# Changing a minibinder against the copper chaperone PCu(A)C

The target was the copper chaperone PCu(A)C from Balneatrix alpica.

Target sequence: MLKPLFNAALLCSAFLSASALAEVHITDAALRAIPPGAPNTAAFMTLHNDGDQAQVLVEVKVSQLAVKSVELHESSIQDGTMQMRQLQALEIPAKGEVTLQPGGLHVMLIGLQEALSQPQYEFTLVWASGDQQSVLVPVKEINKAEHSHSH

Starting binder: MPVLSPAEKREIRREFEELLRRNGFDPDADPEEFERQLDWILLAIDWDLRRRGIRDPAEREAAFAELAIEFFFEGPLPAYMARARARRRR

Structure prediction before any mutation:
């Protein structure tokens, strides 16, 4: 019976790891399927903040893809003019949600150096708190009629 | 069934020129880049419409209009913005 003393230290480490619960949930994640050789694509998702504090997304990484940049963008139509700007951060309000969707907020993958050959890719969301969160994002055809909200 | 008609291609070209100008980019400043980006939009719309298999002409027209808007935001605008950033770093 010679092993119990070292296991107490390991239990303390495992206990700290078990206390890290994500309060932002991801649904409806999709990376737009694109023809071979297309240099850019976009990803969409809905971020749900069940917590009492706003959460601020500051970076998205997709390490499985050779891509020049991954950026947060906001698209809008103002007075019939289409506009787009890069965001440095995206706030998810406490007890709220933010939807990334075609023609609105989205994650841009710019300068793809390879085809989208996998059925899904791991996205890493980096929060201003320093927390990181992984989500599996499937490659899908994006169709507004399929989502029943094309009005 | 033909996918994109010459008229549809001309419409996409016109809208893409207007989009670039409204966002502060001159399509005539780099004609090769403009044509490259236009070729990508046309390819992407053609590819998506073919895979949908839409038979109703009104539904096809609506899908075409939606795709043109979506691919402008997902392709050329980001590409032009990234190129502008790269020039500033020089």
């Amino acid at each position: 019976m010679l092993k119990p003393l070292f296991n107490a230290a390991l239990l303390c480490s495992a206990f700290l790891s078990a206390s890290a619960l994500a309060e932002v949930h991801i649904t409806d994640a999709a990376l737009r399927a694109i023809p071979p050789g297309a240099p850019n694509t976009a990803a969409f998702m809905t971020l749900h903040n069940d917590g009492d504090q706003a959460q601020v997304l500051v970076e998205v990484k997709v390490s499985q893809l050779a891509v020049k940049s991954v950026e947060l963008h906001e698209s809008s139509i103002q007075d019939g003019t289409m506009q787009m700007r890069q965001l440095q951060a995206l706030e998810i309000p406490a007890k709220g949600e933010v939807t990334l969707q075609p023609g609105g907020l989205h994650v841009m993958l710019i300068g793809l150096q390879e085809a989208l050959s996998q059925p899904q890719y791991e996205f890493t969301l980096v929060w201003a708190s320093g927390d990181q969160q992984s989500v599996l994002v499937p490659v899908k055809e994006i169709n507004k009629a399929e989502h029943s909200h094309s009005h | 069934m033909p996918v994109l008609s010459p008229a549809e291609k001309r419409e996409i070209r016109r809208e893409f020129e207007e989009l670039l100008r409204r966002n502060g980019f001159d399509p005539d400043a780099d004609p090769e880049e403009f044509e490259r980006q236009l070729d990508w939009i046309l390819l992407a719309i053609d590819w998506d419409l073919r895979r949908r298999g839409i038979r109703d002409p009104a539904e096809r027209e609506a899908a075409f209009a939606e795709l043109a808007i979506e691919f402008f935001f997902e392709g050329p605008l980001p590409a032009y913005m990234a190129r502008a950033r790269a020039r500033r770093r020089r």

All structures and outcomes were computed by structure prediction, and none was measured in a laboratory.

## Trial 1: Leu19Phe, Trp47Ser and Arg85Lys

With Leu19Phe, Trp47Ser and Arg85Lys, the modelled interface deteriorated sharply. Binder Leu19 had touched target Met82, Trp47 had covered target Ala33, Ile34 and Pro35, and Arg85 had formed a salt bridge with target Glu71. The variant could not be placed reliably. Losing the broad indole ring was a plausible cause, though no change was isolated. The starting binder remained the template, the best design so far and the basis for further changes.

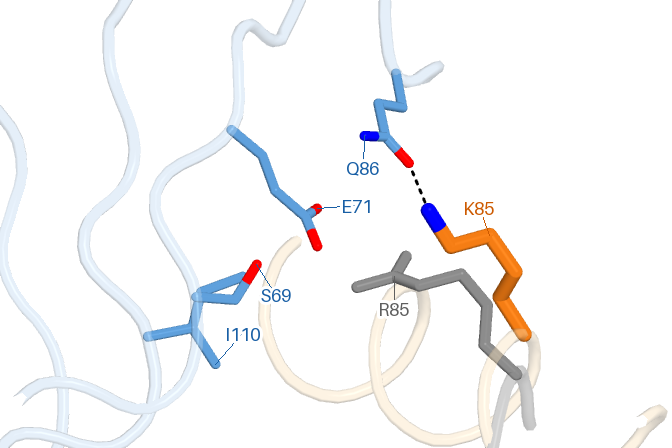
Arg85Lys near target Glu71 and Gln86, with the old side chain gray, the new one orange and target residues blue. In every panel, a dashed line is a polar contact in that particular model; the text counts only contacts that most of the models share.

## Trial 2: Arg22Glu

Arg22Glu, in helix 1, was predicted to strengthen binding and entered the template. Arginine had rested against target Thr81 and hydrogen-bonded to the backbone of target Gly80. Glutamate kept only the Thr81 contact, so the contacts did not explain the gain.

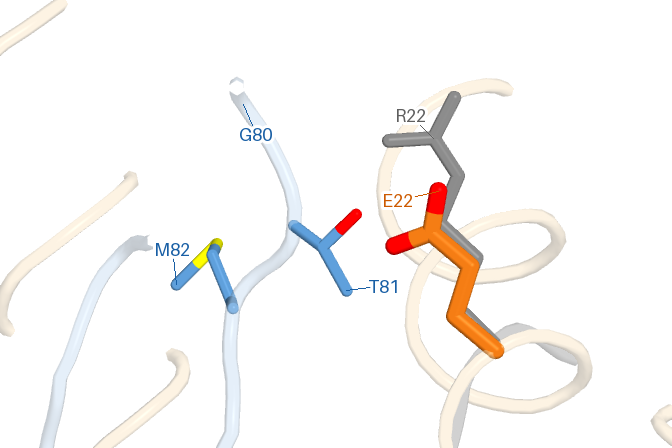
Arg22Glu beside target Gly80, Thr81 and Met82.

## Trial 3: Phe73Leu

Phe73Leu, in helix 3, made the modelled interface deteriorate and was dropped. The phenyl ring had spanned target Ser75, Ile77, Met82, Met84 and Gly103, whereas leucine reached only Ser75 and Met82. The smaller side chain probably left this largely nonpolar patch less well covered.

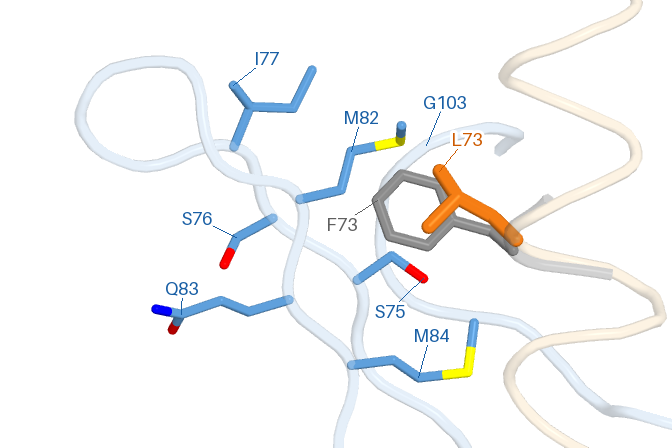
Phe73Leu among target Ser75, Ile77, Met82, Met84 and Gly103.

## Trial 4: Glu22Leu, Phe73Met and Met81Tyr

Together, Glu22Leu, Phe73Met and Met81Tyr were predicted to weaken binding greatly, and the template stood. Binder Glu22 had touched target Thr81, Phe73 the patch around target Met82, and Met81 target Met84 and Arg85. Exchanging a rigid ring for flexible methionine may have loosened the packing, but no dependable complex emerged, and either companion change could have contributed.

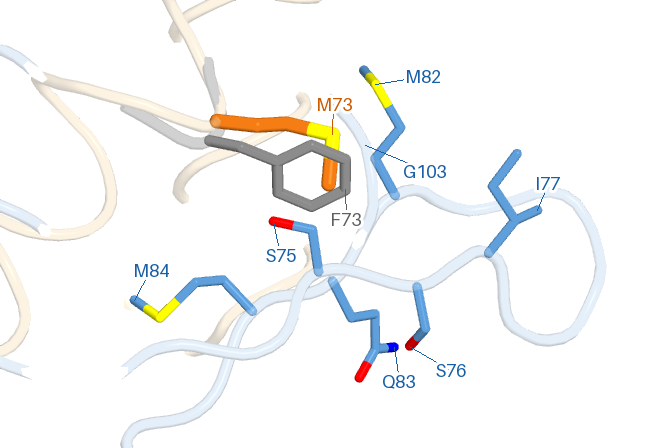
Phe73Met with target Ile77, Met82 and Met84.

## Trial 5: Phe72Ala, Phe73His and Arg85Ala

Phe72Ala, Phe73His and Arg85Ala caused a large deterioration of the modelled interface and were discarded. Both phenylalanines had lain against target Met82, while binder Arg85 had paired with target Glu71 and hydrogen-bonded to target Gln86. The new arrangement was uncertain, perhaps because hydrophobic surface and a charge pair were removed at once.

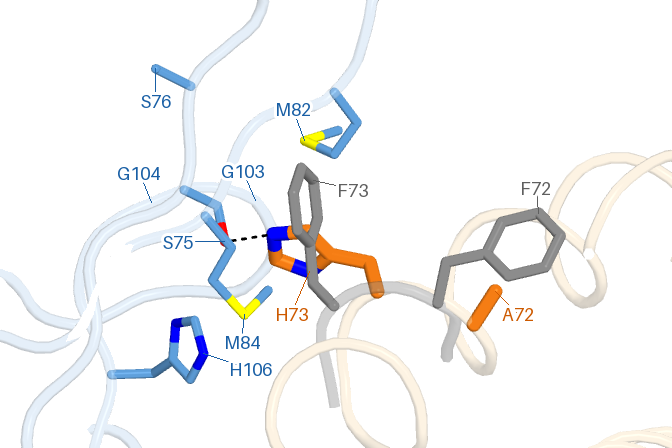
Phe73His and Phe72Ala near target Ser75, Met82 and Met84.

## Trial 6: Trp40Asn, Leu43Tyr and Ala82Tyr

With Trp40Asn, Leu43Tyr and Ala82Tyr, the modelled interface improved greatly, and all were carried forward. In helix 2, binder Asn40 kept tryptophan's contact with target Pro39 but lost Ala38. Leu43 had only grazed target Pro35, whereas tyrosine lay against it and hydrogen-bonded to the backbone of target Pro36. In helix 4, Ala82 had made no lasting contact, but tyrosine reached target Lys68, Ser69 and Ile110.

Aromatic rings pack well against proline and aliphatic side chains, so the added reach plausibly outweighed the losses, which included binder Arg51's packing against target Glu141. No single change could be credited.

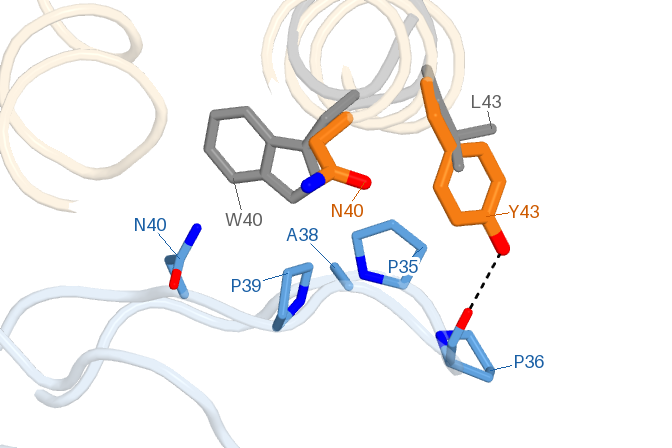
Trp40Asn and Leu43Tyr along target Pro35, Pro36, Ala38 and Pro39.

## Trial 7: Ala44Asp, Phe73Trp and Gly75Tyr

The combination of Ala44Asp, Phe73Trp and Gly75Tyr was predicted to weaken binding severely and was not kept. Binder Asp44, like alanine, only brushed target Pro35. Trp73 retained just target Met82 from phenylalanine's patch and lost a backbone hydrogen bond to target His106. The loop residue Gly75 had skimmed target Asn40 and Met108, whereas tyrosine met target Arg32.

The binder shifted, parting its Glu74 from target Ala42 and its Met81 from target Met84. The extra bulk may have been too much for this closely fitted region.

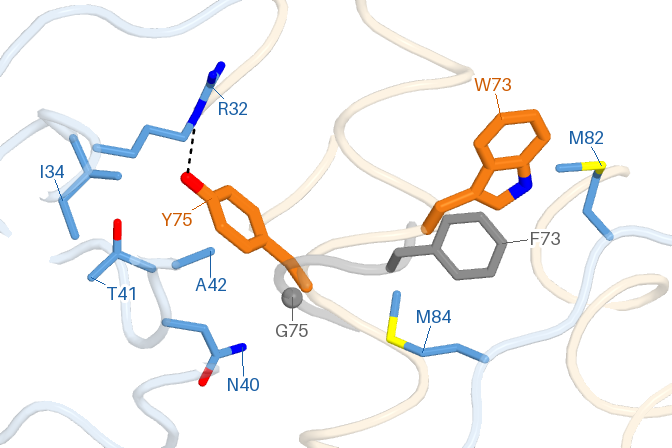
Phe73Trp and Gly75Tyr with target Arg32, Asn40, Ala42 and Met82.

## Trial 8: Glu22Arg, Gln37Met and Arg52Met

After Glu22Arg, Gln37Met and Arg52Met, the modelled interface deteriorated markedly, leaving the template unchanged. Binder Glu22 had touched target Thr81, while Gln37 and Arg52 had hydrogen-bonded to target Asn40 and Asn143, respectively. The variant found no convincing position. Methionine is a poor substitute for those polar groups, and restoring Arg22 undid an earlier gain, so several effects may have combined.

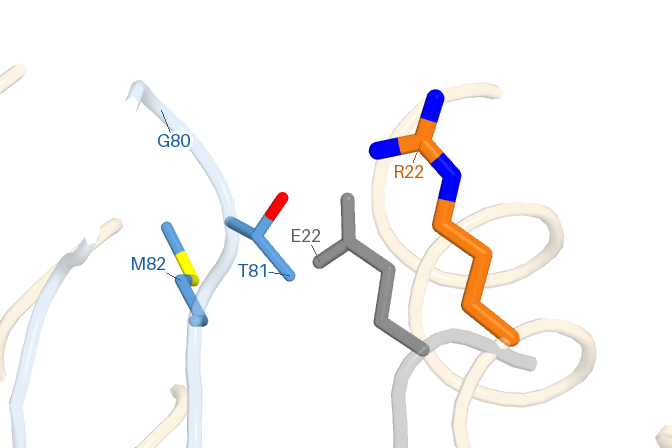
Glu22Arg beside target Gly80, Thr81 and Met82.

## Trial 9: Leu19Ala, Phe72Met and Phe73Leu

Leu19Ala, Phe72Met and Phe73Leu were predicted to strengthen binding and together gave the new template. Binder Ala19 nearly lost leucine's contact with target Met82, while Met72 preserved phenylalanine's. Leu73 gave up target Met84, Gly103 and His106 but held Ser75, Met82 and, unlike in trial 3, Ile77. Binder Ile69 also gained target Ile77, although Pro78 lost target His73.

Phe73Leu had been unfavorable alone, so its effect apparently depended on its surroundings. Smaller neighbors may have let helix 3 settle against target Ile77.

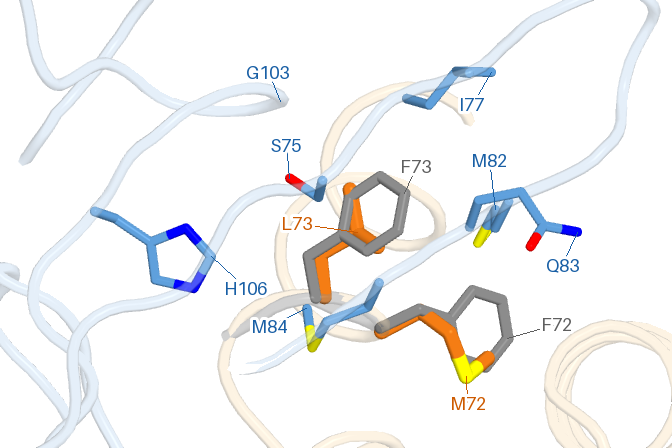
Phe73Leu and Phe72Met around target Ser75, Ile77 and Met82.

## Trial 10: Glu74Tyr

Glu74Tyr, in helix 3, made the modelled interface deteriorate steeply and was set aside. Glutamate had formed a salt bridge with target Arg32 while lying against Arg32, Ala42 and Phe44. Tyrosine lost Arg32 but added target His106, Met108 and a hydrogen bond to the Gly103 backbone. Elsewhere, binder Ile69 left target Ile77, and Glu70 left target Pro102. The new contacts apparently could not replace the charge pair and the disturbed packing.

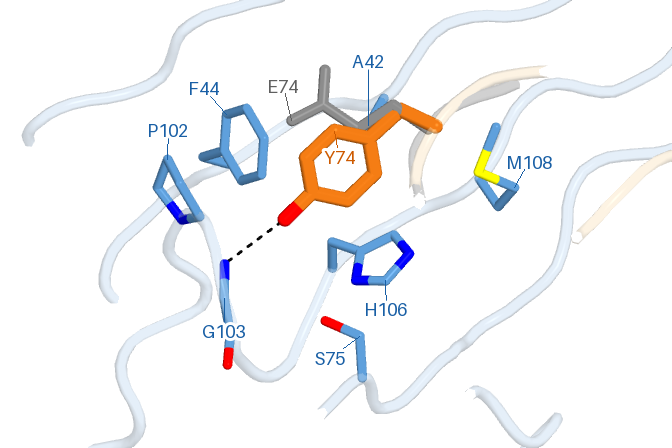
Glu74Tyr among target Ala42, Phe44, Gly103, His106 and Met108.

## Trial 11: Glu70Gln

Glu70Gln left predicted binding essentially unchanged and was not adopted. This helix 3 position still touched target Pro102, and its salt bridge with target Arg32 became a hydrogen bond. A neutral polar partner therefore seemed sufficient here.

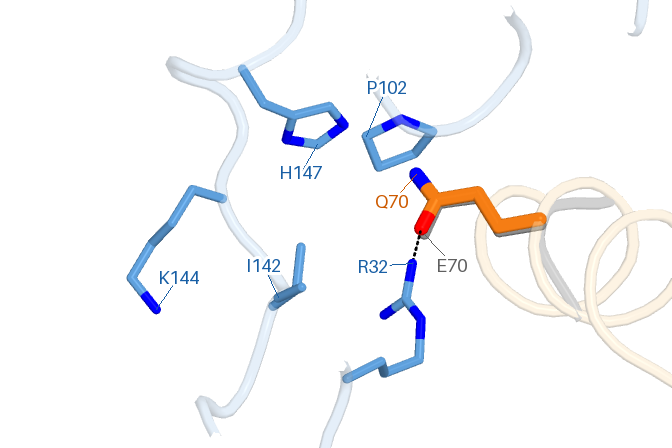
Glu70Gln near target Arg32 and Pro102.

## Trial 12: Glu66Tyr

With Glu66Tyr, also in helix 3, the modelled interface held steady, so the template kept glutamate. That residue had lacked a persistent partner, whereas tyrosine leaned against target Lys144. Meanwhile, binder Glu74 lost target Phe44. Either these differences cancelled or neither mattered much.

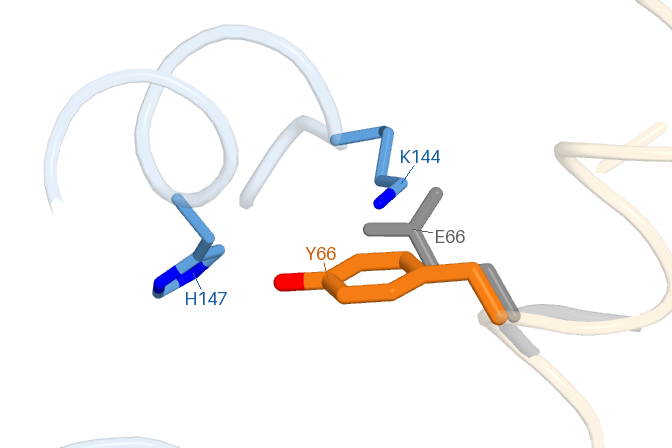
Glu66Tyr beside target Lys144 and His147.

## Trial 13: Glu74Asp

Glu74Asp was predicted to weaken binding greatly and was rejected. Aspartate kept the salt bridge with target Arg32 and the contact with Ala42, but no longer nestled against Arg32 or Phe44. Binder Glu70 lost target Pro102, while Pro78 regained target His73. Charge alone was evidently insufficient. Glutamate's extra methylene probably allowed the ion pair and the surrounding packing to coexist.

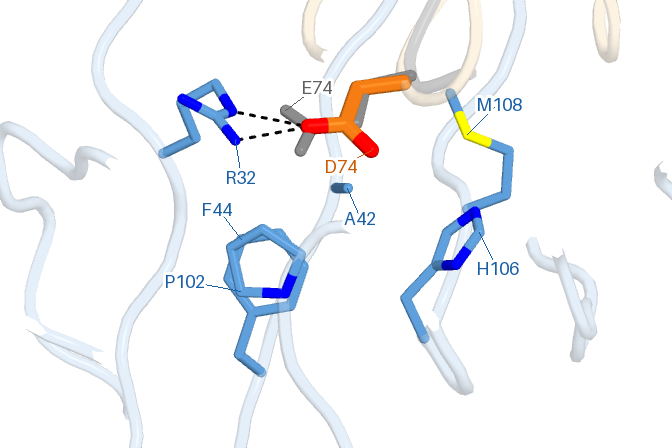
Glu74Asp with target Arg32, Ala42 and Phe44.

## Trial 14: Glu74Lys

Under Glu74Lys, the modelled interface deteriorated drastically, and glutamate again stayed. The change put a positive charge where an acid had paired with target Arg32. Repulsion was a likely explanation, although the complex was too uncertain to reveal lysine's contacts.

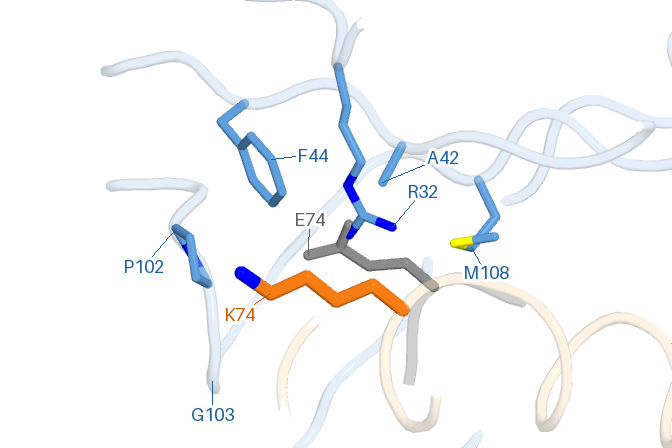
Glu74Lys near target Arg32, Ala42 and Phe44.

## Trial 15: Leu73His

Leu73His was predicted to weaken binding substantially and was not retained. Leucine had contacted target Ser75, Ile77 and Met82, but histidine reached only Met82. Binder Ile69 also lost target Ile77 and Met82, and binder Asn23 lost its hydrogen bond to the Met82 backbone. The polar imidazole seemed to unsettle the whole hydrophobic cluster.

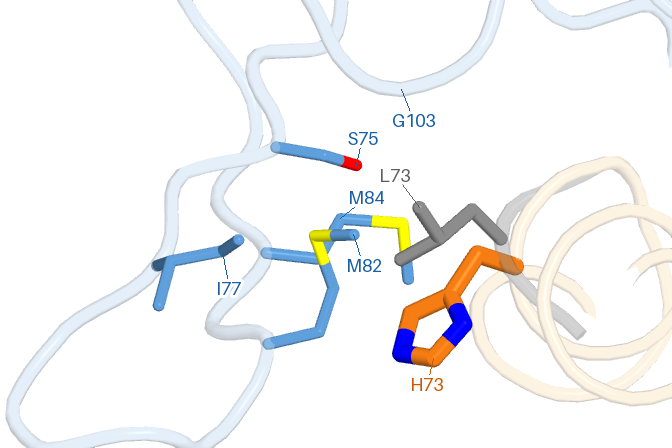
Leu73His among target Ser75, Ile77 and Met82.

## Trial 16: Asn40Gln

Asn40Gln made no appreciable difference to the modelled interface, and the template kept asparagine. Both amides rested against target Pro39, suggesting that extra length offered little at this helix 2 position.

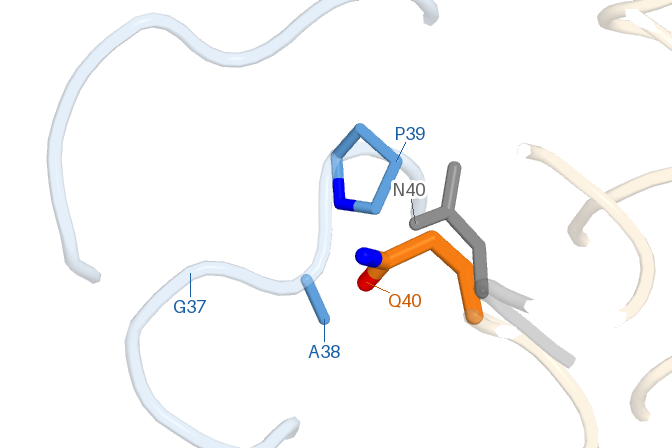
Asn40Gln beside target Gly37, Ala38 and Pro39.

## Trial 17: Asn23His, Leu77Glu and Tyr82Leu

Asn23His, Leu77Glu and Tyr82Leu brought a severe deterioration of the modelled interface and were dropped. Binder Asn23 had hydrogen-bonded to the backbone of target Met82 and Met84 and touched Gln83. Leu77 had covered target Met84, and Tyr82 had reached target Lys68, Ser69 and Ile110. No trustworthy arrangement remained. Altered hydrogen bonding, a charge beside methionine or the missing aromatic ring could each have contributed.

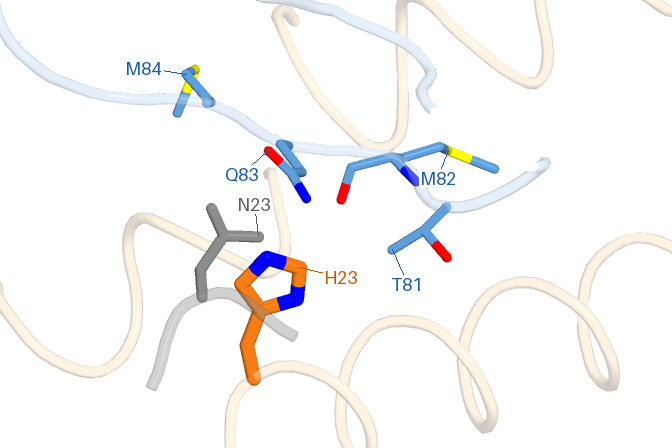
Asn23His along target Met82, Gln83 and Met84.

## Trial 18: Ala19Leu, Trp47Met and Arg85Asn

Combining Ala19Leu, Trp47Met and Arg85Asn was predicted to weaken binding sharply, so the template stood. Binder Ala19 had grazed target Met82, Trp47 had covered target Ala33 through Pro35, and Arg85 had paired with target Glu71. The variant's placement was unresolved. As in trial 1, Trp47 and Arg85 were replaced alongside position 19, which suggested that they mattered without separating their roles.

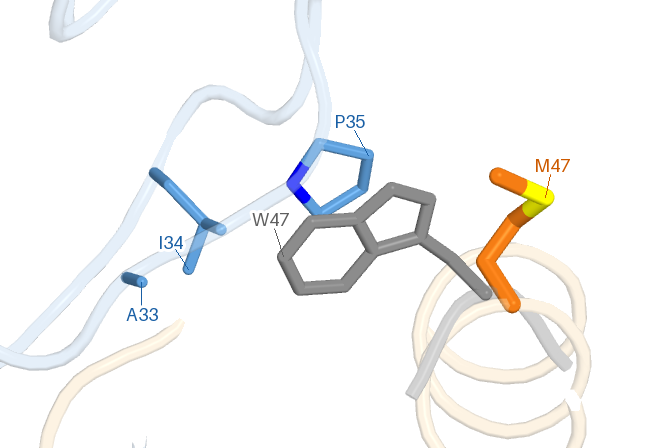
Trp47Met near target Ala33, Ile34 and Pro35, with the variant superimposed on the earlier design's pose.

## The resulting design

The best design overall came from trial 9 and was predicted to bind far more strongly than the starting binder. It carried Leu19Ala, Arg22Glu, Trp40Asn, Leu43Tyr, Phe72Met, Phe73Leu and Ala82Tyr.

Final binder: MPVLSPAEKREIRREFEEALRENGFDPDADPEEFERQLDNILYAIDWDLRRRGIRDPAEREAAFAELAIEFMLEGPLPAYMYRARARRRR

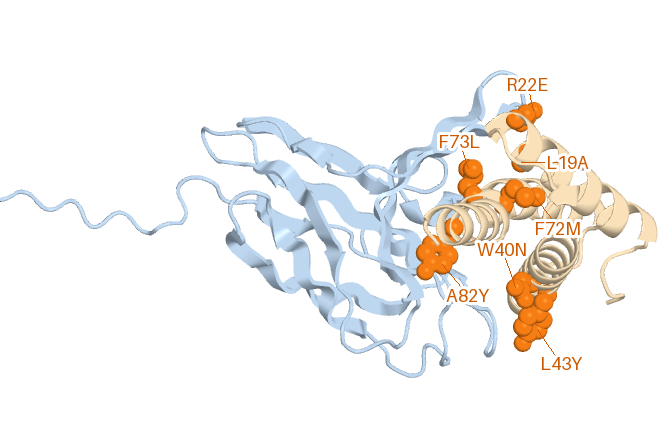
The final complex, with the target pale blue, the binder pale orange and side chains that differ from the start as orange spheres.

## What the predictions favored

The clearest preference was for glutamate at binder position 74, with both the charge and the length to fit against target Arg32. Aspartate, tyrosine and lysine were all strongly disfavored. Around target Ile77 and Met82, the predictions favored a fitted hydrophobic cluster of binder Ile69, Met72 and Leu73. Leucine at 73 succeeded in a design that also had Ala19 and Met72, while histidine there was costly.

Evidence elsewhere came mostly from grouped changes and was less specific. It favored aromatic Tyr43 and Trp47 against target Pro35, Tyr82 against target Lys68, Ser69 and Ile110, and nonpolar Leu77, Pro78 and Met81 around target Met84. Polar support came from binder Asn23 along the target backbone, Gln37 at target Asn40 and Arg85 at target Glu71. A single change showed glutamate preferred over arginine at binder position 22, while positions 40, 66 and 70 tolerated the alternatives tried.

The predictions argued against crowding binder positions 73 and 75 with larger rings, putting polar groups into the packing around the target's methionines, or giving up the Glu74 salt bridge for broader surface contact.